A loop proline, flanked in sequence by a phenylalanine and a valine, is the landmark of this site on the ferredoxin subunit of a bacterial non-heme iron oxygenase. The binder was a 124-residue nanobody. Every structure and outcome here was computed, and none was measured in an assay.

Target: MAEWVQATTVDAVPEGGGVEVTVNGRIVAVFRVGEEFFALDGICPHAGGPLGKGRLDGTVVTCPWHGWQFDVRTGEHCLNPNICQASFPVKVEDGKVFVQL

Starting nanobody: QVQLVESGGSLVQPGGSLRLSCAASGRTFRIKVMGWFRQAPGKEREFVAAININGGSTNYADSAKGRFTLSRDNTKNTVYLQMNSLKPDDTAVYYCAATHYANPPTSESDYKYWGQGTQVTVSS

Co-folded model of the target and the binder:
């Protein structure tokens, strides 16, 4: 089993939004939808834009560079699901957000 | 197109053990989670357990915790449910299910692919 690594804290992730963090040398986007958290590779596959800084509408994040949209639960591009961003399991313990890379 | 095929359902006595298998075939590259639901006669289908097949994170229903264990063999696109200390209340058709979600969800509406089910009967 891959190890859980702390990526951030609950308070650091705005509800209905996301943050960009570095976890073990990897850029990860962490999103908060209500009380749920989701994690994607933070580098948009189109041109490398920062997904963690994208607008989050429900479960859909929009990359701020060229507007590509991804479902944060699956990492799939909303119009072409064959385009898929890496997605990672997330858990919350004691106000800390962990990801499994 | 993805097909899920369950096996291992059987008649066992209370306190016994059983191992279910689910093999995935077809266009499996997008499957991140595989898991198990069950449906007893006259009841709604309910979540049992699920595993992320890449990193191994799991989610278990309360009724399964401590008695059931998920494992995976990614070289065969197969997940296993080891069921120990079986009780008559565990009698059900067990369905394999799969989804593109990374966190193992508990709602059946979040699972995209379903097997045909395998019967488990625990009878005293």
């Amino acid at each position: 089993m891959a190890e859980w690594v702390q990526a951030t804290t609950v308070d650091a992730v705005p509800e209905g939004g996301g943050v960009e963090v570095t976890v073990n040398g990897r850029i990860v986007a962490v999103f908060r939808v209500g009380e749920e958290f989701f994690a994607l590779d933070g580098i948009c596959p189109h041109a490398g834009g920062p997904l963690g800084k994208g607008r989050l509408d429900g479960t859909v994040v929009t990359c701020p560079w060229h507007g590509w949209q991804f479902d944060v639960r699956t990492g799939e591009h909303c119009l072409n699901p064959n385009i898929c961003q890496a997605s990672f399991p997330v858990k919350v313990e004691d106000g800390k957000v962990f990801v499994q890379l | 197109q993805v097909q899920l095929v369950e096996s291992g359902g059987s008649l066992v006595q209370p306190g016994g053990s059983l191992r279910l298998s689910c093999a995935a075939s077809g266009r499996t590259f997008r499957i991140k989670v595989m898991g198990w639901f069950r449906q007893a006669p006259g009841k709604e289908r309910e979540f049992v357990a699920a595993i992320n097949i890449n990193g191994g994170s799991t989610n278990y229903a309360d009724s399964a915790k401590g008695r059931f264990t998920l494992s995976r063999d990614n070289t065969k696109n197969t997940v296993y449910l080891q069921m120990n200390s079986l009780k008559p209340d565990d009698t059900a058709v067990y369905y394999c299910a799969a989804t593109h979600y990374a966190n193992p969800p508990t709602s059946e509406s979040d699972y995209k692919y379903w097997g045909q089910g395998t019967q488990v009967t625990v009878s005293s």

Numbering runs sequentially along each chain, without an antibody scheme. At the start, the nanobody's CDR2 lay against target Trp4 and that proline, Pro89. CDR3 ran from target Glu76, Thr74 and Arg73 across to Val90, and CDR1 reached Thr74 and Pro81. Each round edited the best design so far, called the parent.

Round 1 combined S57R in CDR2 with Y101F in CDR3, and ranked lower. In the parent, Ser57 rested on target Trp4 and Pro89, while Tyr101 lay against target Arg73 and Thr74 and hydrogen-bonded to the arginine. The variant had no reliable pose, so neither the long, charged arginine nor the missing hydroxyl could be singled out.

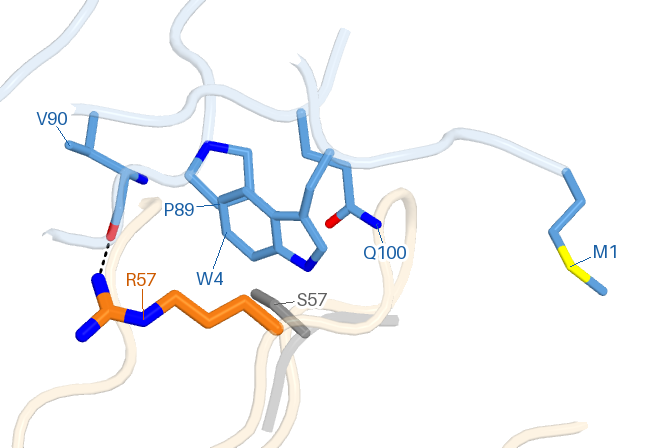
S57R near target Trp4, Pro89 and Gln100, with the old side chain gray, the new one orange and target residues blue. Dashes in these pictures mark polar contacts in a single prediction; a bond that most other predictions lack is treated as absent in the text.

Round 2, with V33T, S57I and H100R, was predicted to bind more weakly. Val33 in CDR1 had made no consistent contact, but His100 in CDR3 had leaned on target Thr74 and hydrogen-bonded to Glu76. Arginine could complement that glutamate, while branched isoleucine might crowd Trp4. The complex was too uncertain to show either effect.

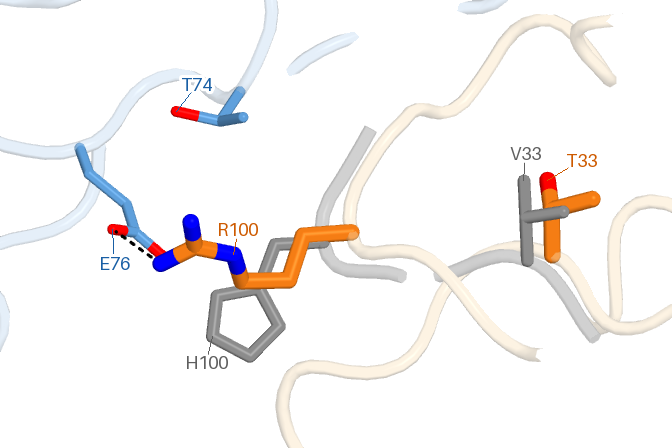
H100R and V33T, with target Thr74 and Glu76.

N52S and Y101P ranked lower in round 3, and the variant could not be placed with confidence. Asn52 in CDR2 had sat against target Pro89, which a shorter serine might not reach. Proline at 101 would restrict the CDR3 backbone and give up the tyrosine's hydrogen bond to target Arg73.

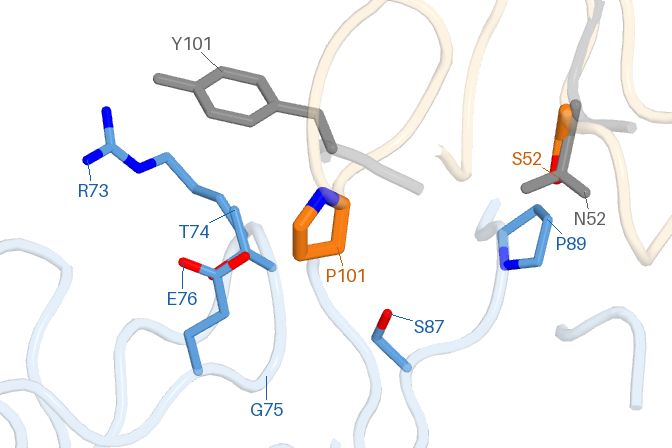
Y101P and N52S laid onto the parent's pose, near target Arg73, Thr74 and Pro89.

Round 4 made S57Y, Y101N and N103K, and predicted binding weakened. Asn103 in CDR3 had touched target Pro89 and hydrogen-bonded to the backbone of Val90. Lysine there and tyrosine at 57 both needed more room, while asparagine at 101 offered Arg73 less surface. With no dependable pose, these remained possible causes only.

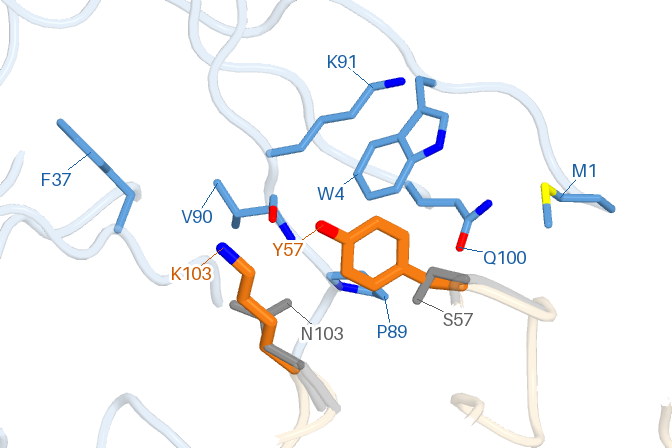
S57Y and N103K laid onto the parent's pose, near target Trp4, Pro89 and Val90.

In round 5, S57A alone was predicted to bind far more tightly. Ala57 kept the serine's packing on target Trp4 and Pro89, and its backbone gained a hydrogen bond to target Gln100. A methyl group probably suited those nonpolar rings better than a hydroxyl, which is costly to bury without a partner. This design became the parent.

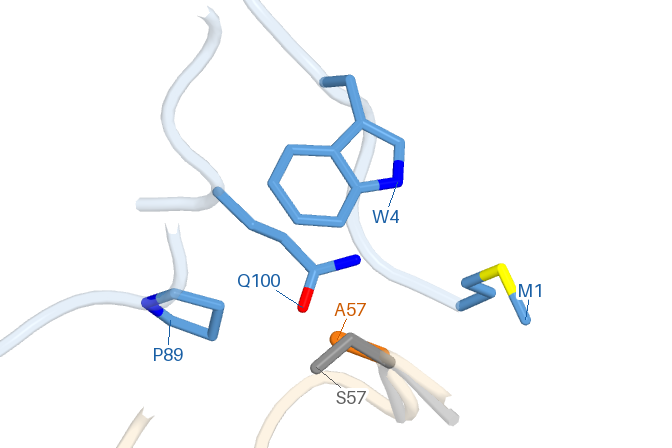
S57A with target Trp4, Pro89 and Gln100.

Round 6 brought N52P, G56Y and N103Y, and ranked far lower. In the parent, Gly56 only grazed target Met1 and Gln100, Asn52 met Pro89, and Asn103 hydrogen-bonded to the target backbone at Phe37 and Val90. No credible pose emerged. Proline and tyrosine may have distorted CDR2, or the ring at 103 may not have fitted where the amide had.

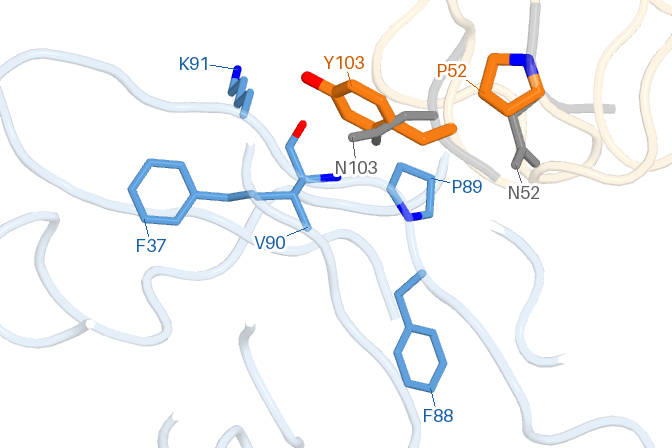
N103Y and N52P laid onto the parent's pose, near target Phe37, Pro89 and Val90.

F29H, N54E and Y101Q together ranked higher in round 7. Gln101 still lay along target Arg73, but without the tyrosine's hydrogen bond or its contact with Thr74. His29 in CDR1 lost the phenylalanine's faint touch on target Asn82, and position 54 in CDR2 had no steady partner before or after. Binder Lys32 switched its hydrogen bond from the target's Thr74 backbone to Ser87. These contacts did not explain the gain, and all three edits were carried forward.

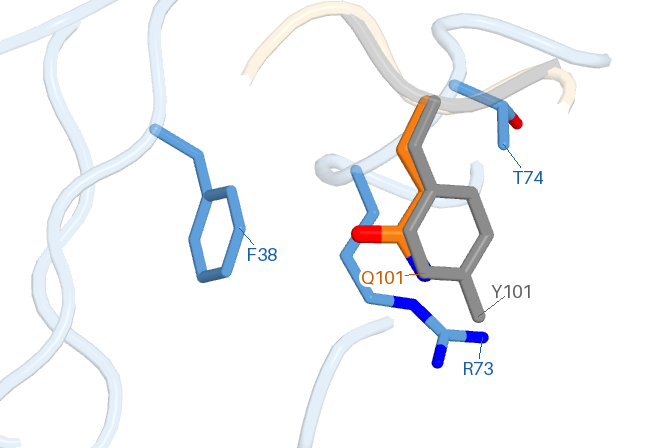
Y101Q with target Phe38, Arg73 and Thr74.

Round 8 paired N52H with P105T and was predicted to bind far more tightly. His52 rested on target Pro89 as the asparagine had, perhaps covering it better with a flat ring. Position 105 stayed clear of the target, though removing proline may have relaxed CDR3. Binder Lys32 regained the Thr74 backbone, Arg30 lost its hydrogen bond to the backbone of target Pro81, and Asp110 came near the like-charged target Glu36. Neither edit could be credited alone, and both entered the parent.

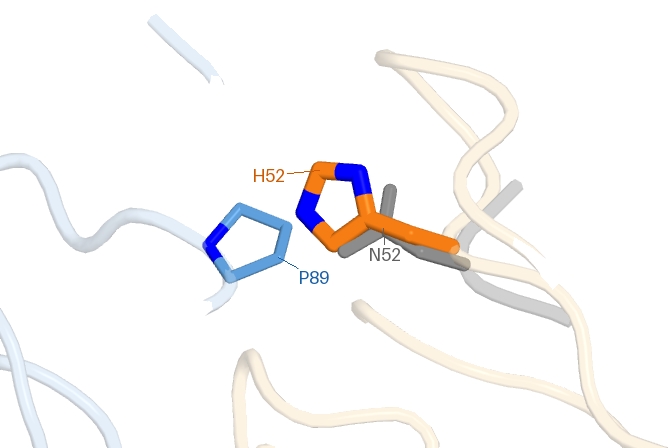
N52H with target Pro89.

With R30K and N103Q, round 9 ranked lower. Arg30 in CDR1 had formed a salt bridge with target Glu76 and rested on Pro81, whereas Lys30 only hydrogen-bonded to the Pro81 backbone. Gln103 kept the asparagine's hydrogen bonds and added packing on target Phe38, Pro89 and Val90, and binder Gly55 gained a backbone bond to Gln100. The lost salt bridge may have outweighed these additions, or the longer amide may have fitted less comfortably.

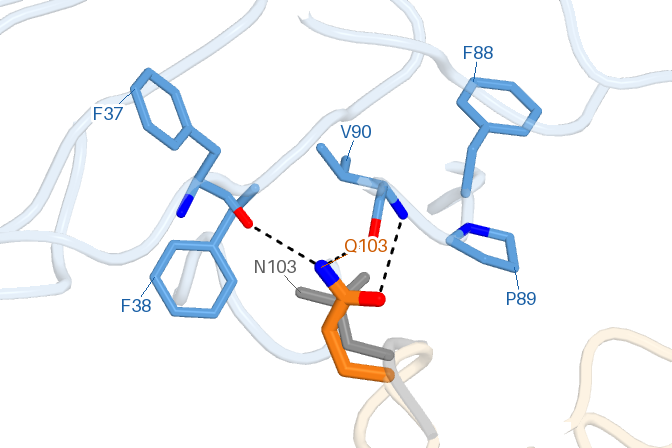
N103Q with target Phe37, Phe38, Pro89 and Val90.

Predicted binding was weaker after H100Y and D110H in round 10. Tyr100 stayed against target Thr74 but lost the histidine's packing and hydrogen bond with Glu76. His110 in CDR3 removed the like-charge pairing with target Glu36 and hardly reached that residue. Any relief there apparently failed to make up for letting go of Glu76.

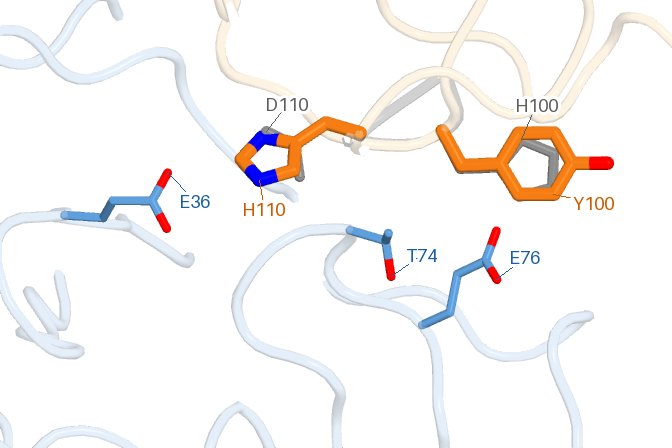
H100Y and D110H with target Glu36, Thr74 and Glu76.

Round 11 introduced R27S, A57L and A102Y, and ranked far lower. Position 27 in CDR1 had no steady contact either way. Leu57 still met target Trp4 and Pro89 but lost the backbone bond to Gln100. Ala102 in CDR3 had sat on target Ser87 and Phe88, pairing backbones with Arg73. Tyr102 kept those contacts, pushed in among Phe38, Leu40 and Val72, and hydrogen-bonded to the Ala39 and Val72 backbones. Meanwhile, the hydrogen bonds from binder Gly55 to target Ala2 and binder His100 to target Glu76 disappeared, suggesting that the added bulk displaced the loops.

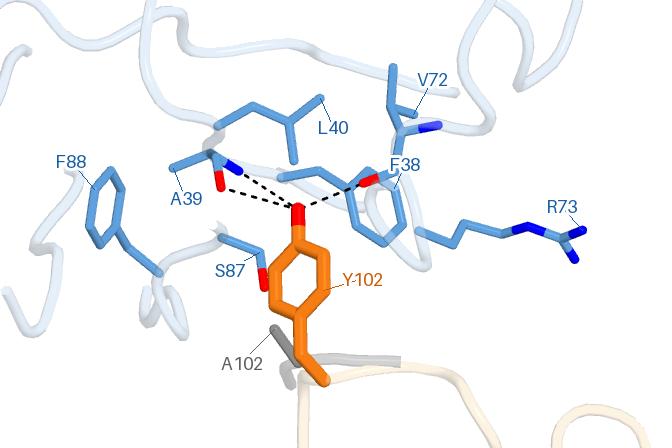
A102Y with target Phe38, Leu40, Val72, Arg73 and Phe88.

K32H and P104R, in round 12, were predicted to bind far more weakly, and left the pose unresolved. Lys32 in CDR1 had hydrogen-bonded to both target Ser87 and the Thr74 backbone, a reach that the shorter histidine might not match. Pro104 had only brushed target Pro89, but may have helped shape CDR3.

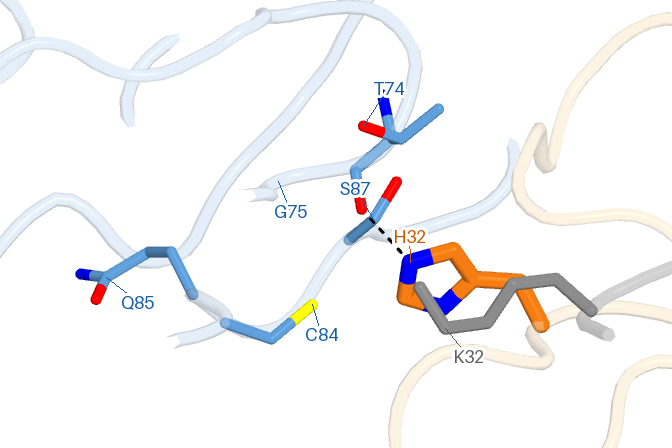
K32H with target Thr74 and Ser87.

Round 13 made H100Y and N103Y and ranked far lower, with no trustworthy pose. The edits replaced the side chains that had hydrogen-bonded to target Glu76 and to the backbone of Phe37 and Val90. Tyr100 had been compatible with a defined pose in round 10, so suspicion fell more on Tyr103, although it was never tried alone.

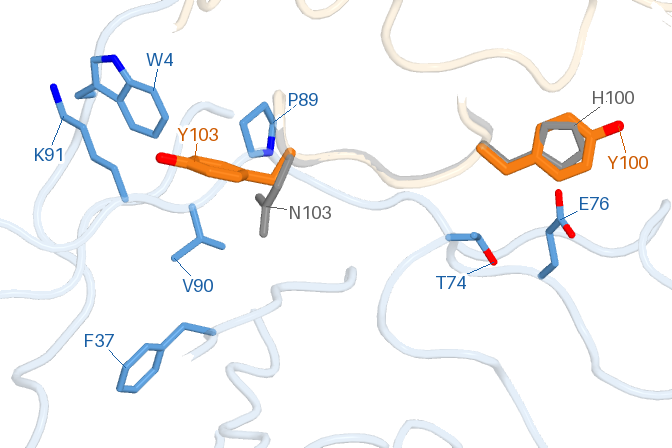
N103Y and H100Y laid onto the parent's pose, near target Phe37, Thr74, Glu76 and Val90.

For H100R with Q101Y in round 14, the prediction was weaker binding. Arg100 formed a salt bridge with target Glu76 but gave up the histidine's contact with Thr74. Tyr101 recovered its hydrogen bond to target Arg73 and its packing on Thr74. These attractive contacts did not account for the decline, though compact histidine may simply have fitted better between Thr74 and Glu76.

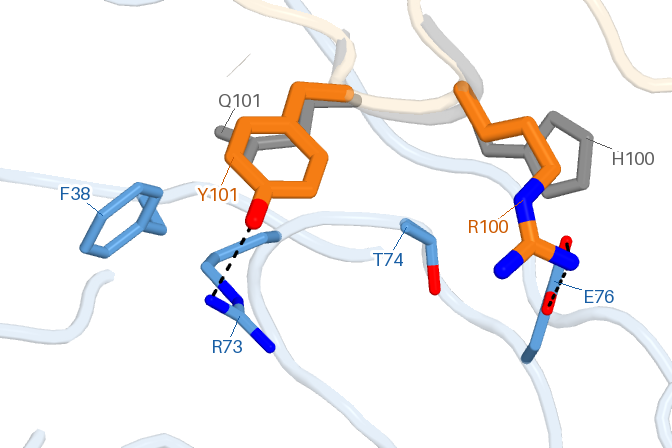
H100R and Q101Y with target Arg73, Thr74 and Glu76.

Round 15, combining A102V and N103Q, ranked lower. Val102 retained the alanine's contacts and also reached target Pro89. Gln103 pressed on Pro89 and Val90 and kept the Val90 backbone bond, but lost the one to Phe37. Binder His100 lost its Thr74 contact and Glu76 hydrogen bond, while Asp110 moved away from target Glu36. Even modest enlargement of this pair seemed to shift CDR3.

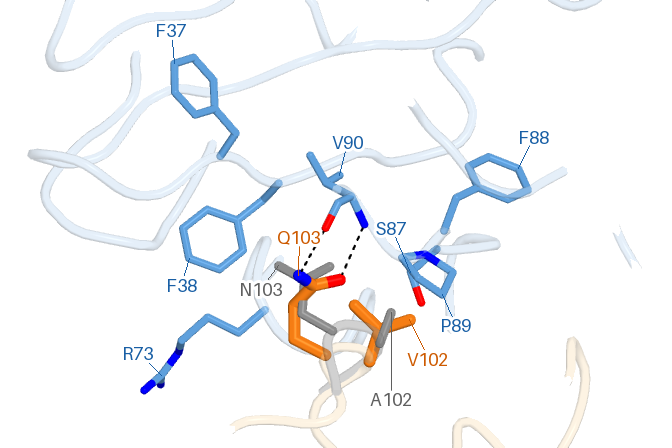
A102V and N103Q with target Phe37, Arg73, Phe88, Pro89 and Val90.

A57S and T105P restored two starting residues in round 16, and predicted binding fell sharply. Ser57 held on to target Trp4 but lost Pro89 and the Gln100 hydrogen bond, while Pro105 had no steady contact. Hydrogen bonds from binder Gly55 to target Ala2 and binder Lys32 to target Thr74 also went. New contacts, including a salt bridge from binder Asp110 to target Arg73, did not compensate. The result agreed with round 5, though the proline may have contributed.

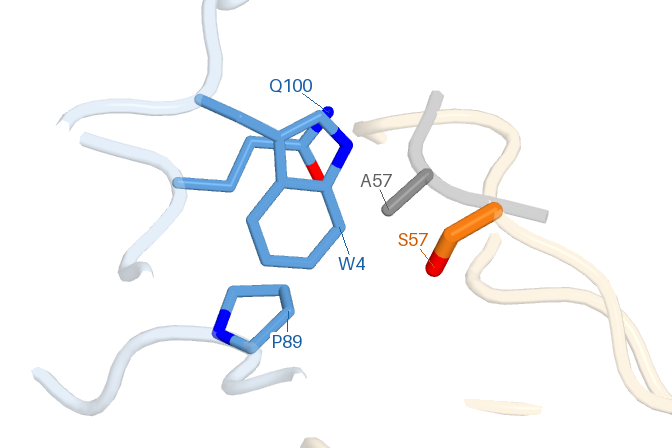
A57S with target Trp4, Pro89 and Gln100.

Round 17 tried G56E, A57P and N103D, which ranked far lower and yielded no convincing pose. Glutamate put a charge where glycine had just skimmed target Met1 and Gln100, and proline removed the backbone NH at 57. Aspartate, unlike Asn103, could not donate side-chain hydrogen bonds to the target backbone at Phe37 and Val90. Any of these could have mattered.

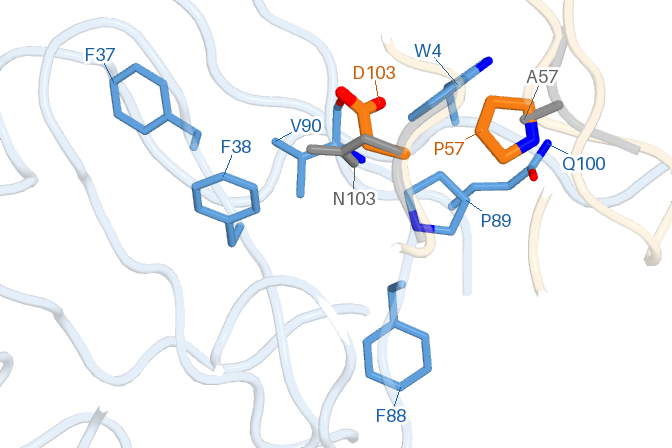
N103D and A57P laid onto the parent's pose, near target Trp4, Phe37, Val90 and Gln100.

The best design overall came from round 8 and carried F29H, N52H, N54E, S57A, Y101Q and P105T. It ranked far higher than the start and had a confidently predicted interface.

Best design: QVQLVESGGSLVQPGGSLRLSCAASGRTHRIKVMGWFRQAPGKEREFVAAIHIEGGATNYADSAKGRFTLSRDNTKNTVYLQMNSLKPDDTAVYYCAATHQANPTTSESDYKYWGQGTQVTVSS

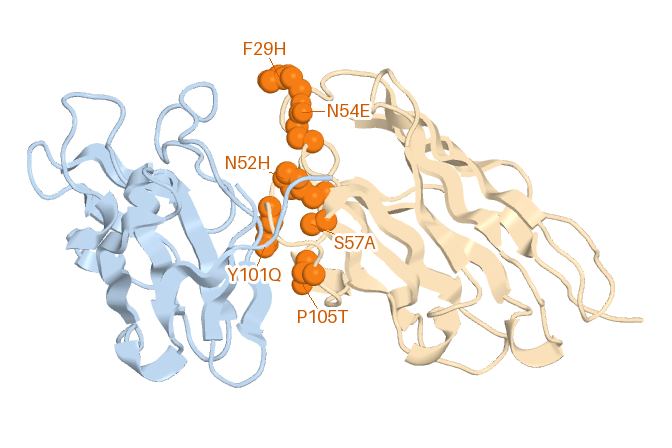
The whole final complex, with the target pale blue, the binder pale orange and side chains that differ from the start as orange spheres.

The predictions favored a close fit around target Pro89. Alanine at binder position 57, against Trp4 and Pro89, was the only edit shown to help by itself. Histidine at 52 covered Pro89, and Gly55 paired with the target's Ala2 backbone. In CDR3, the preferred residues were a small Ala102 against target Ser87 and Phe88, its backbone bonded to Arg73, and a short, neutral Asn103 hydrogen-bonding to the Phe37 and Val90 backbone.

On the polar side of the site, the predictions favored binder His100 and Arg30 at target Glu76, a long Lys32 reaching Thr74 and Ser87, and Gln101 along Arg73. These preferences all rested on combined edits. They argued against enlarging positions 57, 102 or 103, charging 103, or giving up the hold on Glu76. Extra packing or a new salt bridge did not ensure a higher rank, especially when existing hydrogen bonds were lost.